Student: A tryptophan on one strand of our target, a DUF3108 domain-containing protein, meets two helices of a 72-residue minibinder.

Target: MQKMFWIVGMWLVGIASGHALTPDAPETLTYDVYWGFVRMGGATLTYAPQGKAYTLKAEVKDETPLIELHDVWQSKGVHGAEPFEPHVYSVKQAENTYRADKTLTFDRKAGTVSFVNNLNPADTAKPIQVGDARDALATIYNWRMGGLDEVQKPAEVTVVNLKRPVVLRRDAGTRTTLKTGNREYRVWKVNMRTVKDGKPSKDSWTVYLTDDAKLVPVQVVAATKFGTFRATLKN

Starting binder: DEELEELLKEAYSANVAGKPLSEETQKKFKEKRKKVESSEDFAKLVFGEDADDVFFFFLLLFRFMYYFFSIL

Predicted starting complex, target first:
């Protein structure tokens, strides 16, 4: 009797604490991308933990033979008591005949980042001071790790966007319901934009996250002057 | 580039209406495309100097607009 009570208690605690991203629980999220009502292609977000190390990946790929589009973003680093701490961020581009292999190397001790394009030495930038700023993938996944308490608060953070820092502003999330296909989600609606010299950009986007500890992105909507882009979760 | 902005708006309107782009609009896109080798080049034409400030997720979705522009 006493052993069964402890086993049940440990199981319930494990369920409550296991809702966030964990070092041994990989995640793959697959999206359909639309411009208006036309499906433009697919995107994938991958979290692959390996002990103390991690890989976060975003990938876009066109599935038609007409033209090549295959771009891959990766954040690699370590995690532990702190969330994702990048050491290397890469962008590999295959866009028709255009190729790029761009790498940011973070020196977390010095608080600097350096940029190279391994396929084009003329595409270069001087190393910059970034403090504890992270790449875009690490930033978004760290916000998910902040859980329901963080999603309810506004945030403003500096992100390293390849060659320069960019200030990203997130508004406090609000609860709503999102219907996509045959599915209906209880979600947090989170508006985001960049800020330059204290001025918010006119362009913004919205992320819809599940109303649970995982904060899974169900849909991302970018309303632009050229129409609406939408990435919708498939799985 | 104001002309490119108007071309993109016209393309979106046709997309929403389920209509093909006019032959004239396709020709104009092809002329604009001659200056573009990559999605970064395209972003500069659309956003100008602000292209470097465009955030990752916006760029991810924007890559698909570049793809659409490239197949015209």
């Amino acid at each position: 009797m006493q052993k069964m009570f402890w086993i049940v208690g440990m199981w319930l605690v494990g369920i409550a604490s296991g809702h966030a991203l964990t070092p041994d629980a990989p995640e793959t999220l697959t999206y359909d991308v639309y411009w208006g009502f036309v499906r433009m292609g697919g995107a994938t977000l991958t979290y692959a933990p390996q002990g103390k190390a991690y890989t976060l990946k975003a990938e876009v790929k066109d599935e038609t033979p007409l033209i090549e589009l295959h771009d891959v973003w990766q954040s690699k680093g370590v995690h532990g008591a702190e969330p994702f701490e990048p050491h290397v961020y890469s962008v590999k581009q295959a866009e028709n005949t255009y190729r790029a292999d761009k790498t940011l190397t973070f020196d977390r001790k010095a608080g600097t980042v350096s940029f190279v394009n391994n396929l084009n030495p003329a595409d270069t930038a001087k190393p910059i001071q970034v403090g504890d700023a992270r790449d875009a993938l690490a930033t978004i996944y760290n916000w998910r790790m902040g859980g329901l308490d963080e999603v309810q608060k506004p945030a403003e953070v500096t992100v390293v966007n390849l060659k320069r820092p960019v200030v990203l502003r997130r508004d406090a999330g609000t609860r709503t319901t999102l219907k996509t296909g045959n599915r209906e989600y209880r979600v947090w609606k989170v508006n985001m934009r960049t800020v330059k010299d204290g001025k918010p950009s006119k362009d913004s986007w919205t992320v819809y996250l599940t109303d649970d500890a995982k904060l899974v992105p169900v849909q991302v909507v970018a309303a632009t002057k050229f129409g609406t882009f939408r990435a919708t979760l498939k799985n | 580039d104001e002309e490119l902005e108007e071309l993109l708006k016209e393309a979106y309107s046709a997309n929403v209406a389920g209509k093909p782009l006019s032959e004239e609009t396709q020709k104009k896109f092809k002329e604009k495309r001659k200056k573009v080798e990559s999605s970064e080049d395209f972003a500069k034409l659309v956003f100008g100097e602000d292209a470097d400030d465009v955030f990752f997720f916006f760029l991810l979705l924007f890559r698909f607009m570049y793809y659409f522009f490239s197949i015209l």

What surrounds that residue, Trp35?

Tutor: Binder helix 1 covers target Trp35 and Phe226, while helix 4 lies along a largely hydrophobic sheet. Every structure and binding change here is computed rather than measured. Replacements are always in the binder, and the partners they touch are the target's.

Student: Binder Asn15 hydrogen-bonds to Trp35's backbone, Phe57 touches Ile140, Met65 meets Trp35, Phe226 and Phe229, and Tyr66 contacts Glu95. How would you describe the impact of p.Asn15Val/p.Phe57Ser/p.Met65Trp/p.Tyr66Ile?

Tutor: Negative, the predictions suggest. The binder shifts, Val15 loses the hydrogen bond, Ser57 makes little contact, and Trp65 leaves the aromatic cluster. Ile66 finds target Ile67 and Leu69, apparently without compensating.

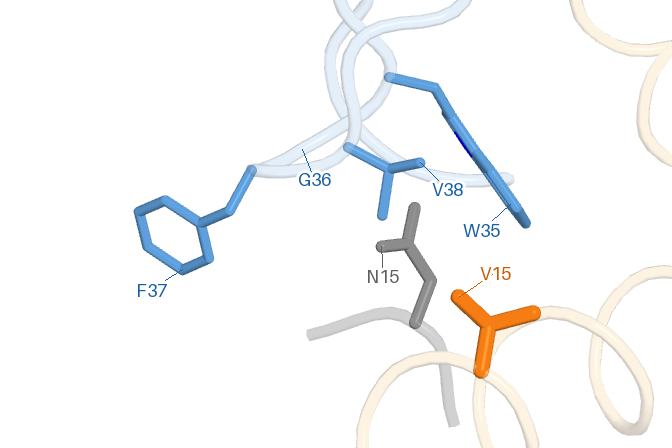
Binder p.Asn15Val near target Trp35 and Val38, with the old side chain gray, the new one orange and target residues blue. Dashes in these pictures mark polar contacts in a single prediction; the text follows the consensus of the predictions, so the two can differ.

Student: Binder Ser38 touches Tyr98, Phe56 and Leu60 share Trp73, and Tyr66 meets Glu95. Is p.Ser38Ala/p.Phe56Tyr/p.Leu60Val/p.Tyr66Phe an upgrade?

Tutor: No, a large predicted downgrade. The variant cannot be placed reliably, so contacts offer no explanation. A hydroxyl at 56 might be costly in such nonpolar surroundings.

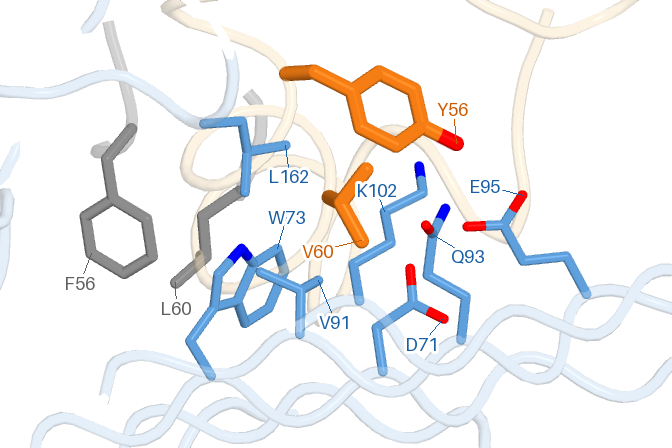
Binder p.Phe56Tyr/p.Leu60Val, laid onto the earlier pose, near target Trp73, Gln93 and Glu95.

Student: Binder Phe57 touches Ile140, Leu61 meets Phe229, Phe64 lies against Val33, Met40 and Val60, and Ile71 contacts Ile67. Would switching to p.Phe57Ile/p.Leu61Phe/p.Phe64Leu/p.Ile71Lys improve our hit?

Tutor: Yes, a predicted improvement, and all four carry forward. Ile57 reaches target Trp205 and Val220, Phe61 spreads across Val33, Val220, Ala222 and Phe229 through Ala231, Leu64 keeps the same partners, and Lys71 forms a salt bridge with Glu68. Fuller coverage of the sheet probably helps, though no replacement is tested alone.

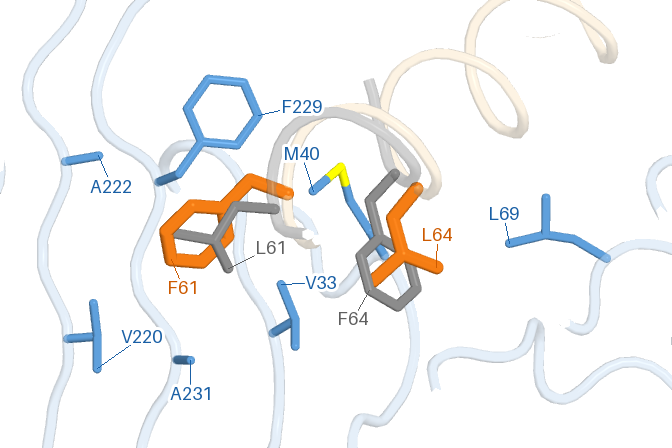
Binder p.Leu61Phe/p.Phe64Leu among target Val33, Met40, Ala222 and Phe229.

Student: Binder Tyr12 bonds to Thr228's backbone, Phe55 touches Val159 and Leu168, Phe56 sits among Ala58, Trp73, Ala136, Leu137 and Ile140, and Arg63 pairs with Asp71 and Glu95. What happens with p.Tyr12Phe/p.Phe55Asp/p.Phe56Ile/p.Arg63Tyr?

Tutor: Predicted binding decreases sharply. Phe12 loses the hydrogen bond, Asp55 only grazes the target, and Ile56 retains just Trp73 and Leu137. Tyr63 bonds to Gly42's backbone but forfeits the salt bridges. Lost packing and charge pairing probably add up.

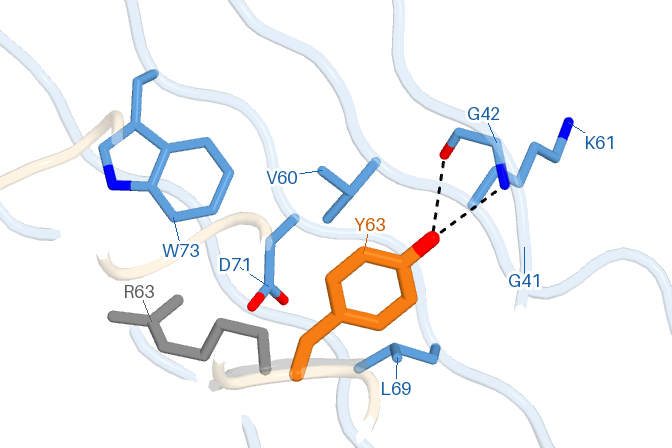
Binder p.Arg63Tyr near target Gly42, Val60, Leu69 and Asp71.

Student: Binder Tyr12 also rests on Trp35, Phe56 occupies that Trp73 pocket, and Ile57 touches Trp205 and Val220. Quick check on p.Tyr12Trp/p.Phe56Val/p.Ile57Phe: gain, loss, or wash?

Tutor: A large predicted loss. Trp12 keeps its neighbours but lacks the Thr228 bond, Val56 reaches less of the pocket, and Phe57 finds no lasting partner. Underfilling that pocket is one plausible cause.

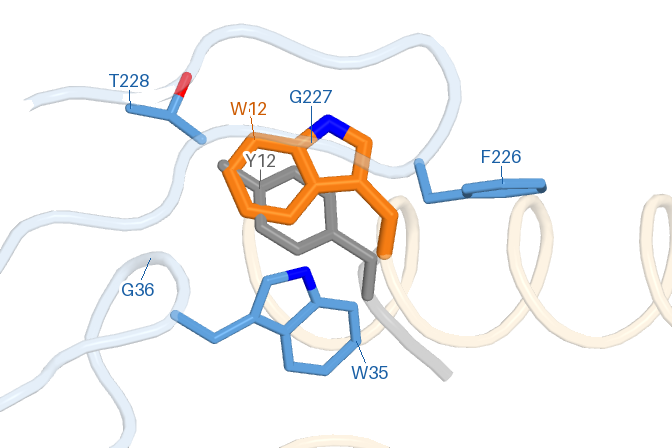
Binder p.Tyr12Trp beside target Trp35, Phe226 and Thr228.

Student: Binder Glu37 grazes Glu95 and Tyr98, Ile57 and Phe58 share Trp205, and Arg63 holds its salt bridges. Could p.Glu37His/p.Ile57Glu/p.Phe58Trp/p.Arg63Phe cost some grip?

Tutor: Yes, the modelled grip loosens greatly. The binder sits differently, with Trp58 on target Val60, Phe63 on Trp35, and Glu57 disengaged. Putting charge on a nonpolar patch while removing it beside an acidic one may undermine the earlier arrangement.

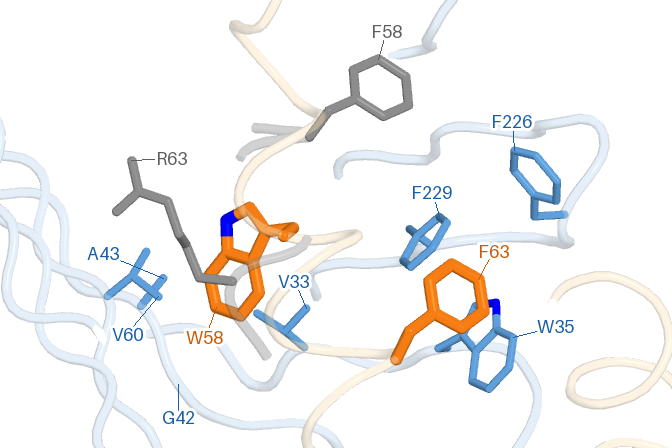
Binder p.Phe58Trp/p.Arg63Phe near target Trp35 and Val60, with the old binder laid onto the new pose.

Student: Binder Leu8 touches Phe226, Glu40 engages Tyr98 and Lys102, Leu64 meets Val33 and Met40, and Phe68 covers Trp35 and Val38. Would p.Leu8Phe/p.Glu40Tyr/p.Leu64Tyr/p.Phe68Thr improve on the best design so far?

Tutor: No, a major predicted setback. Phe8 adds target Trp35 and Tyr64 bonds to Gly42's backbone, but Tyr40 loses its partners and Thr68 merely brushes Met40. The missing salt bridge and aromatic cover probably outweigh those additions.

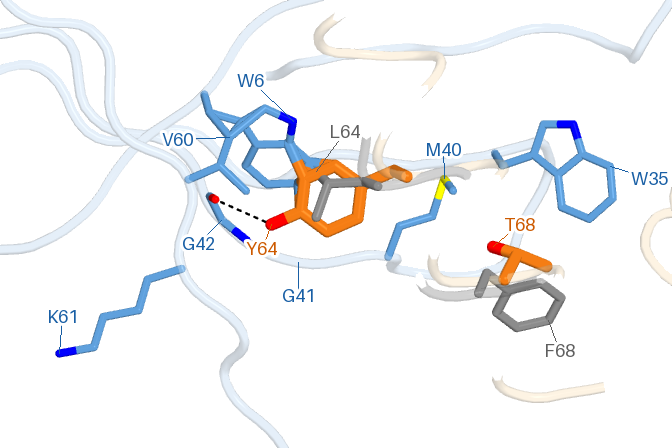
Binder p.Leu64Tyr/p.Phe68Thr near target Trp35, Met40 and Gly42.

Student: Binder Leu8 touches Phe226, Asp53 pairs with Arg164 and Lys196, Phe55 reaches Val159, Leu168 and Trp205, and Leu59 skims Trp73. What if I introduce p.Leu8Ile/p.Asp53Glu/p.Phe55Pro/p.Leu59Gln?

Tutor: Predicted binding increases, and this becomes the best design so far. Ile8 adds target Trp35, Glu53 keeps the salt bridges, Pro55 rests on Thr194 and Trp205, and Gln59 hydrogen-bonds to Trp73 and Asn161. The new bonds may help, and proline may steady the loop before helix 4, but their contributions cannot be separated.

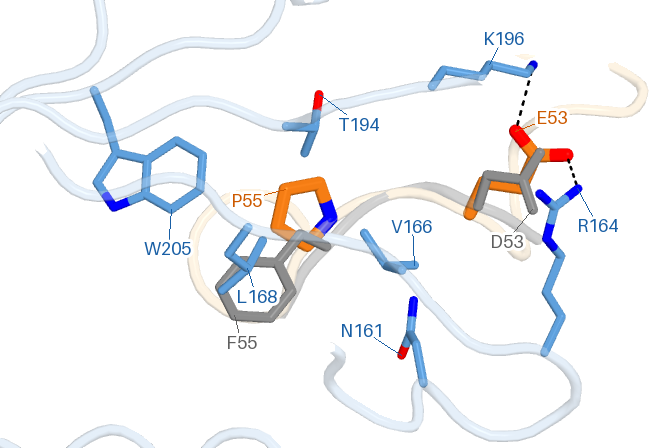
Binder p.Asp53Glu/p.Phe55Pro beside target Arg164, Thr194, Lys196 and Trp205.

Student: Binder Glu53 has those salt bridges, Ile57 meets Trp205 and Val220, Phe61 spans the sheet, and Phe62 touches Phe226 and Phe229. How does p.Glu53Tyr/p.Ile57Thr/p.Phe61Val/p.Phe62Tyr affect binding?

Tutor: Very negatively, by prediction. Tyr53 gives up the charge pairing, Thr57 bonds to target Trp205 but leaves Val220, Val61 retains only Phe229, and Tyr62 has no stable contact. The hydrophobic centre probably becomes too sparsely filled.

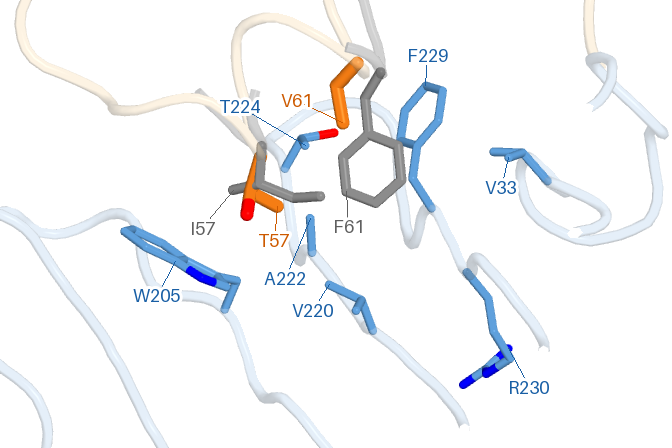
Binder p.Ile57Thr/p.Phe61Val among target Val33, Trp205, Val220 and Phe229.

Student: Binder Val46 and Phe62 touch Phe226, Pro55 meets Thr194, and Phe58 lies against Asp203, Trp205 and Ala222. Is p.Val46Trp/p.Pro55Tyr/p.Phe58Arg/p.Phe62Ile an upgrade?

Tutor: No, a steep computed downgrade. Trp46 adds target Phe229 and Tyr55 keeps the same partners, but Ile62 disengages. Arg58 pairs with Asp203 while leaving Trp205 and Ala222, suggesting that a salt bridge may not repay lost ring packing here.

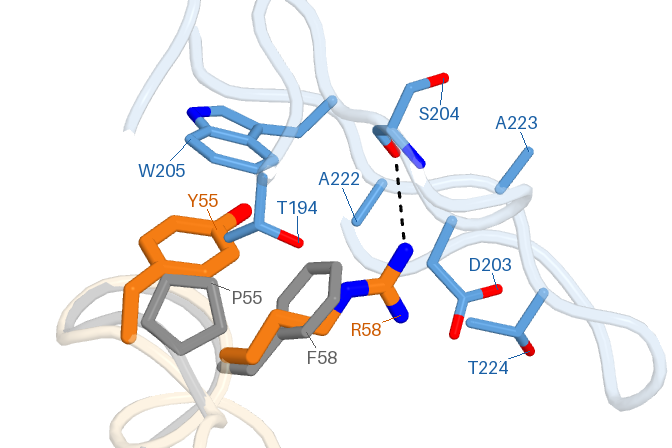
Binder p.Pro55Tyr/p.Phe58Arg near target Thr194, Asp203 and Trp205.

Student: Binder Ala11 touches Trp35, Glu37 brushes Tyr98, Leu60 meets Ala43, Val60 and Trp73, and Phe68 covers Trp35, Val38 and Met40. Is p.Ala11Val/p.Glu37Gly/p.Leu60Phe/p.Phe68Lys a gain, loss, or wash?

Tutor: A predicted loss. Val11 and Phe60 keep the same neighbours and Gly37 remains peripheral, while Lys68 holds only target Met40. Removing the ring from Trp35 is the most visible candidate cause.

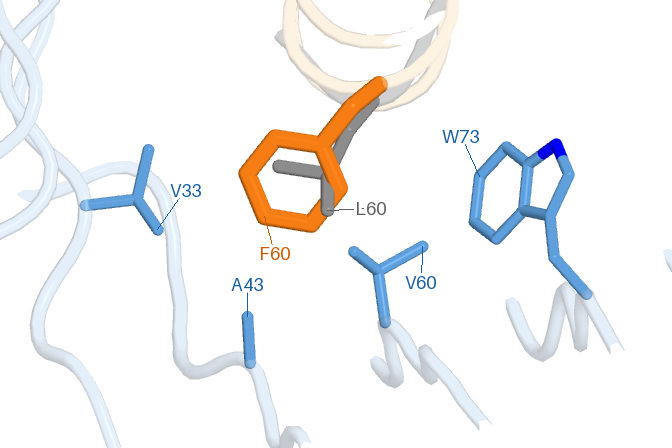
Binder p.Leu60Phe among target Val33, Ala43, Val60 and Trp73.

Student: Binder Tyr12 bonds to Thr228, Glu40 engages Tyr98 and Lys102, and Met65 touches Trp35 and Phe229. Could p.Tyr12Phe/p.Glu40Met/p.Met65Arg weaken the grip?

Tutor: Yes, it is expected to loosen greatly. No dependable bound arrangement emerges, so any reason is tentative: the variant removes polar anchors and brings charge to a hydrophobic spot.

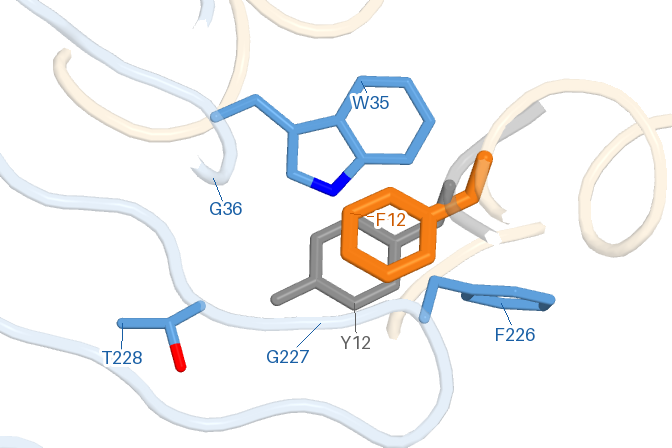
Binder p.Tyr12Phe near target Trp35, Gly227 and Thr228.

Student: Binder Phe56 fills its pocket, Gln59 bonds to Trp73 and Asn161, and Leu64 touches Val33, Met40 and Val60. Would p.Phe56Met/p.Gln59Leu/p.Leu64Lys improve our hit?

Tutor: No, a severe predicted setback. Met56 loses target Ala58, and Leu59 cannot make the hydrogen bonds. Lys64 bonds to the backbones of Met40 and Gly42, which may not repay placing a charge among nonpolar side chains.

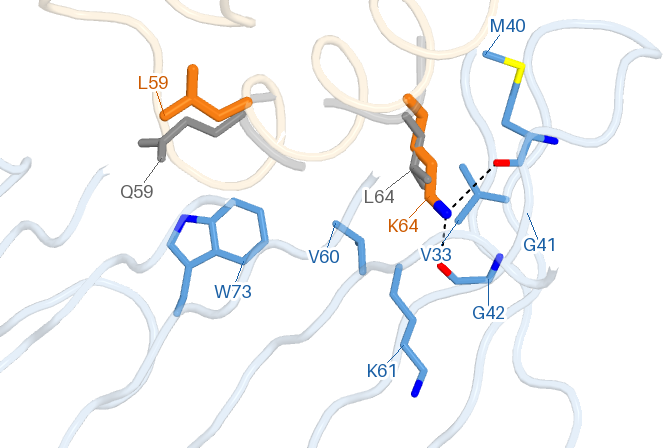
Binder p.Gln59Leu/p.Leu64Lys near target Met40, Gly42 and Trp73.

Student: Binder Glu5 pairs with Lys225, which Lys9 grazes. Val54's backbone bonds to Asn161, and Tyr67 lies against Ile67 and Leu69 while bonding to Glu63's backbone. What happens with p.Glu5Leu/p.Lys9Arg/p.Val54Asn/p.Tyr67Phe?

Tutor: Predicted binding stays about level, so these are not kept. Leu5 loses the salt bridge and Phe67 the hydrogen bond, but Arg9 bonds to target Lys225's backbone and Asn54 preserves the Asn161 link. Packing largely survives, and the polar changes may cancel.

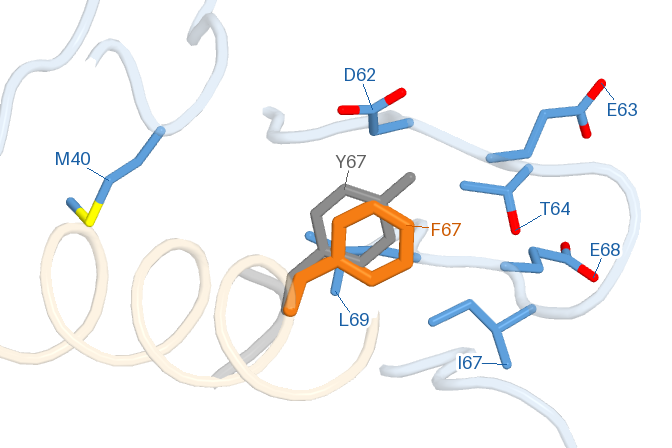
Binder p.Tyr67Phe beside target Asp62, Glu63, Ile67 and Leu69.

Student: Binder Lys9 skims Lys225, Ala11 touches Trp35, Ser39 bonds to Gln93 and Glu95, and Phe61 sits against Val33, Ala222 and Ala231. For p.Lys9Arg/p.Ala11Ser/p.Ser39His/p.Phe61Tyr: gain, loss, or wash?

Tutor: A heavy predicted loss, with the placement too uncertain to read contacts from. Perhaps a hydroxyl at 61 suits that nonpolar patch poorly, or histidine cannot fit where serine does.

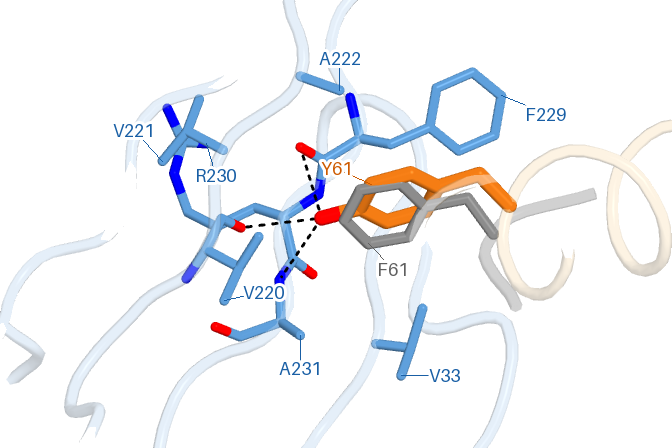
Binder p.Phe61Tyr among target Val33, Ala222, Phe229 and Ala231.

Student: Binder Glu5 meets Lys225 and Phe226, Arg63 pairs with Asp71 beside Trp73, and Phe68 covers Trp35, Val38 and Met40. Could p.Glu5Gln/p.Arg63Lys/p.Phe68Tyr cost some grip?

Tutor: No, the modelled grip tightens, and all three are kept. Gln5 retains target Phe226 without the salt bridge, Lys63 pairs with both Asp71 and Glu95, and Tyr68 preserves the ring's contacts. Elsewhere, binder Phe47 gains Phe226 and Phe229. Better charge pairing with intact aromatic cover could explain the joint gain.

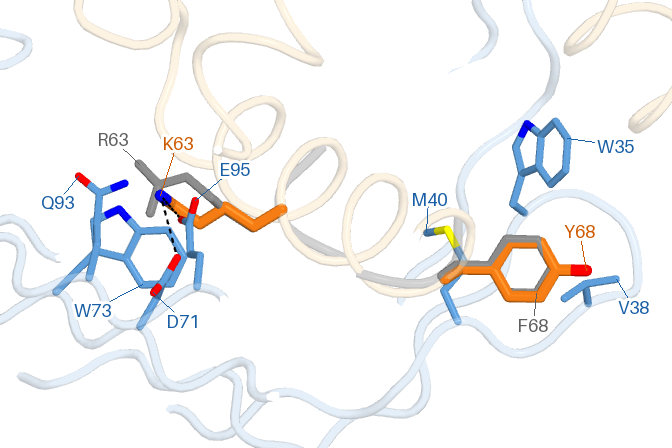
Binder p.Arg63Lys/p.Phe68Tyr near target Trp35, Met40, Asp71 and Glu95.

Student: Which design comes out best overall?

Tutor: That one, combining p.Phe57Ile/p.Leu61Phe/p.Phe64Leu/p.Ile71Lys, p.Leu8Ile/p.Asp53Glu/p.Phe55Pro/p.Leu59Gln and p.Glu5Gln/p.Arg63Lys/p.Phe68Tyr. It is predicted to be far better than the start, with a confidently modelled interface.

Final binder: DEELQELIKEAYSANVAGKPLSEETQKKFKEKRKKVESSEDFAKLVFGEDADEVPFIFQLFFKLMYYYFSKL

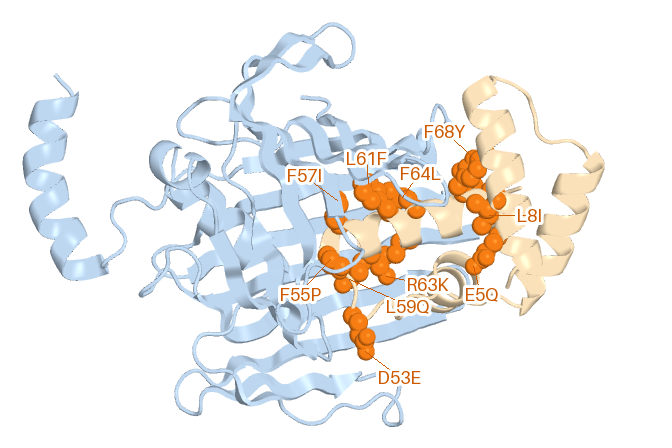
The whole final complex, with the target pale blue, the binder pale orange and side chains that differ from the start as orange spheres.

Student: So what does this target want from a binder?

Tutor: The predictions favor a hydrophobic face on helix 4, though grouped replacements make each preference an inference. That means binder Phe56 in the Trp73 pocket, Ile57 and Phe58 against Trp205, Phe61 across the sheet, and leucines at 60 and 64. Around target Trp35, they favor binder Tyr12 with its hydroxyl, Met65, and an aromatic ring at 68.

At the edges, they favor acidic binder residues at 40 and 53, facing Lys102 and Arg164, a hydrogen-bonding glutamine at 59, and a positive charge at 63 for Asp71 and Glu95. Binder positions 5 and 67 appear more forgiving, and 55 accepts proline. They disfavor shrinking the rings at 56 and 61, putting charges on the hydrophobic face, and trading the salt bridges at 40, 53 and 63 for uncharged bulk.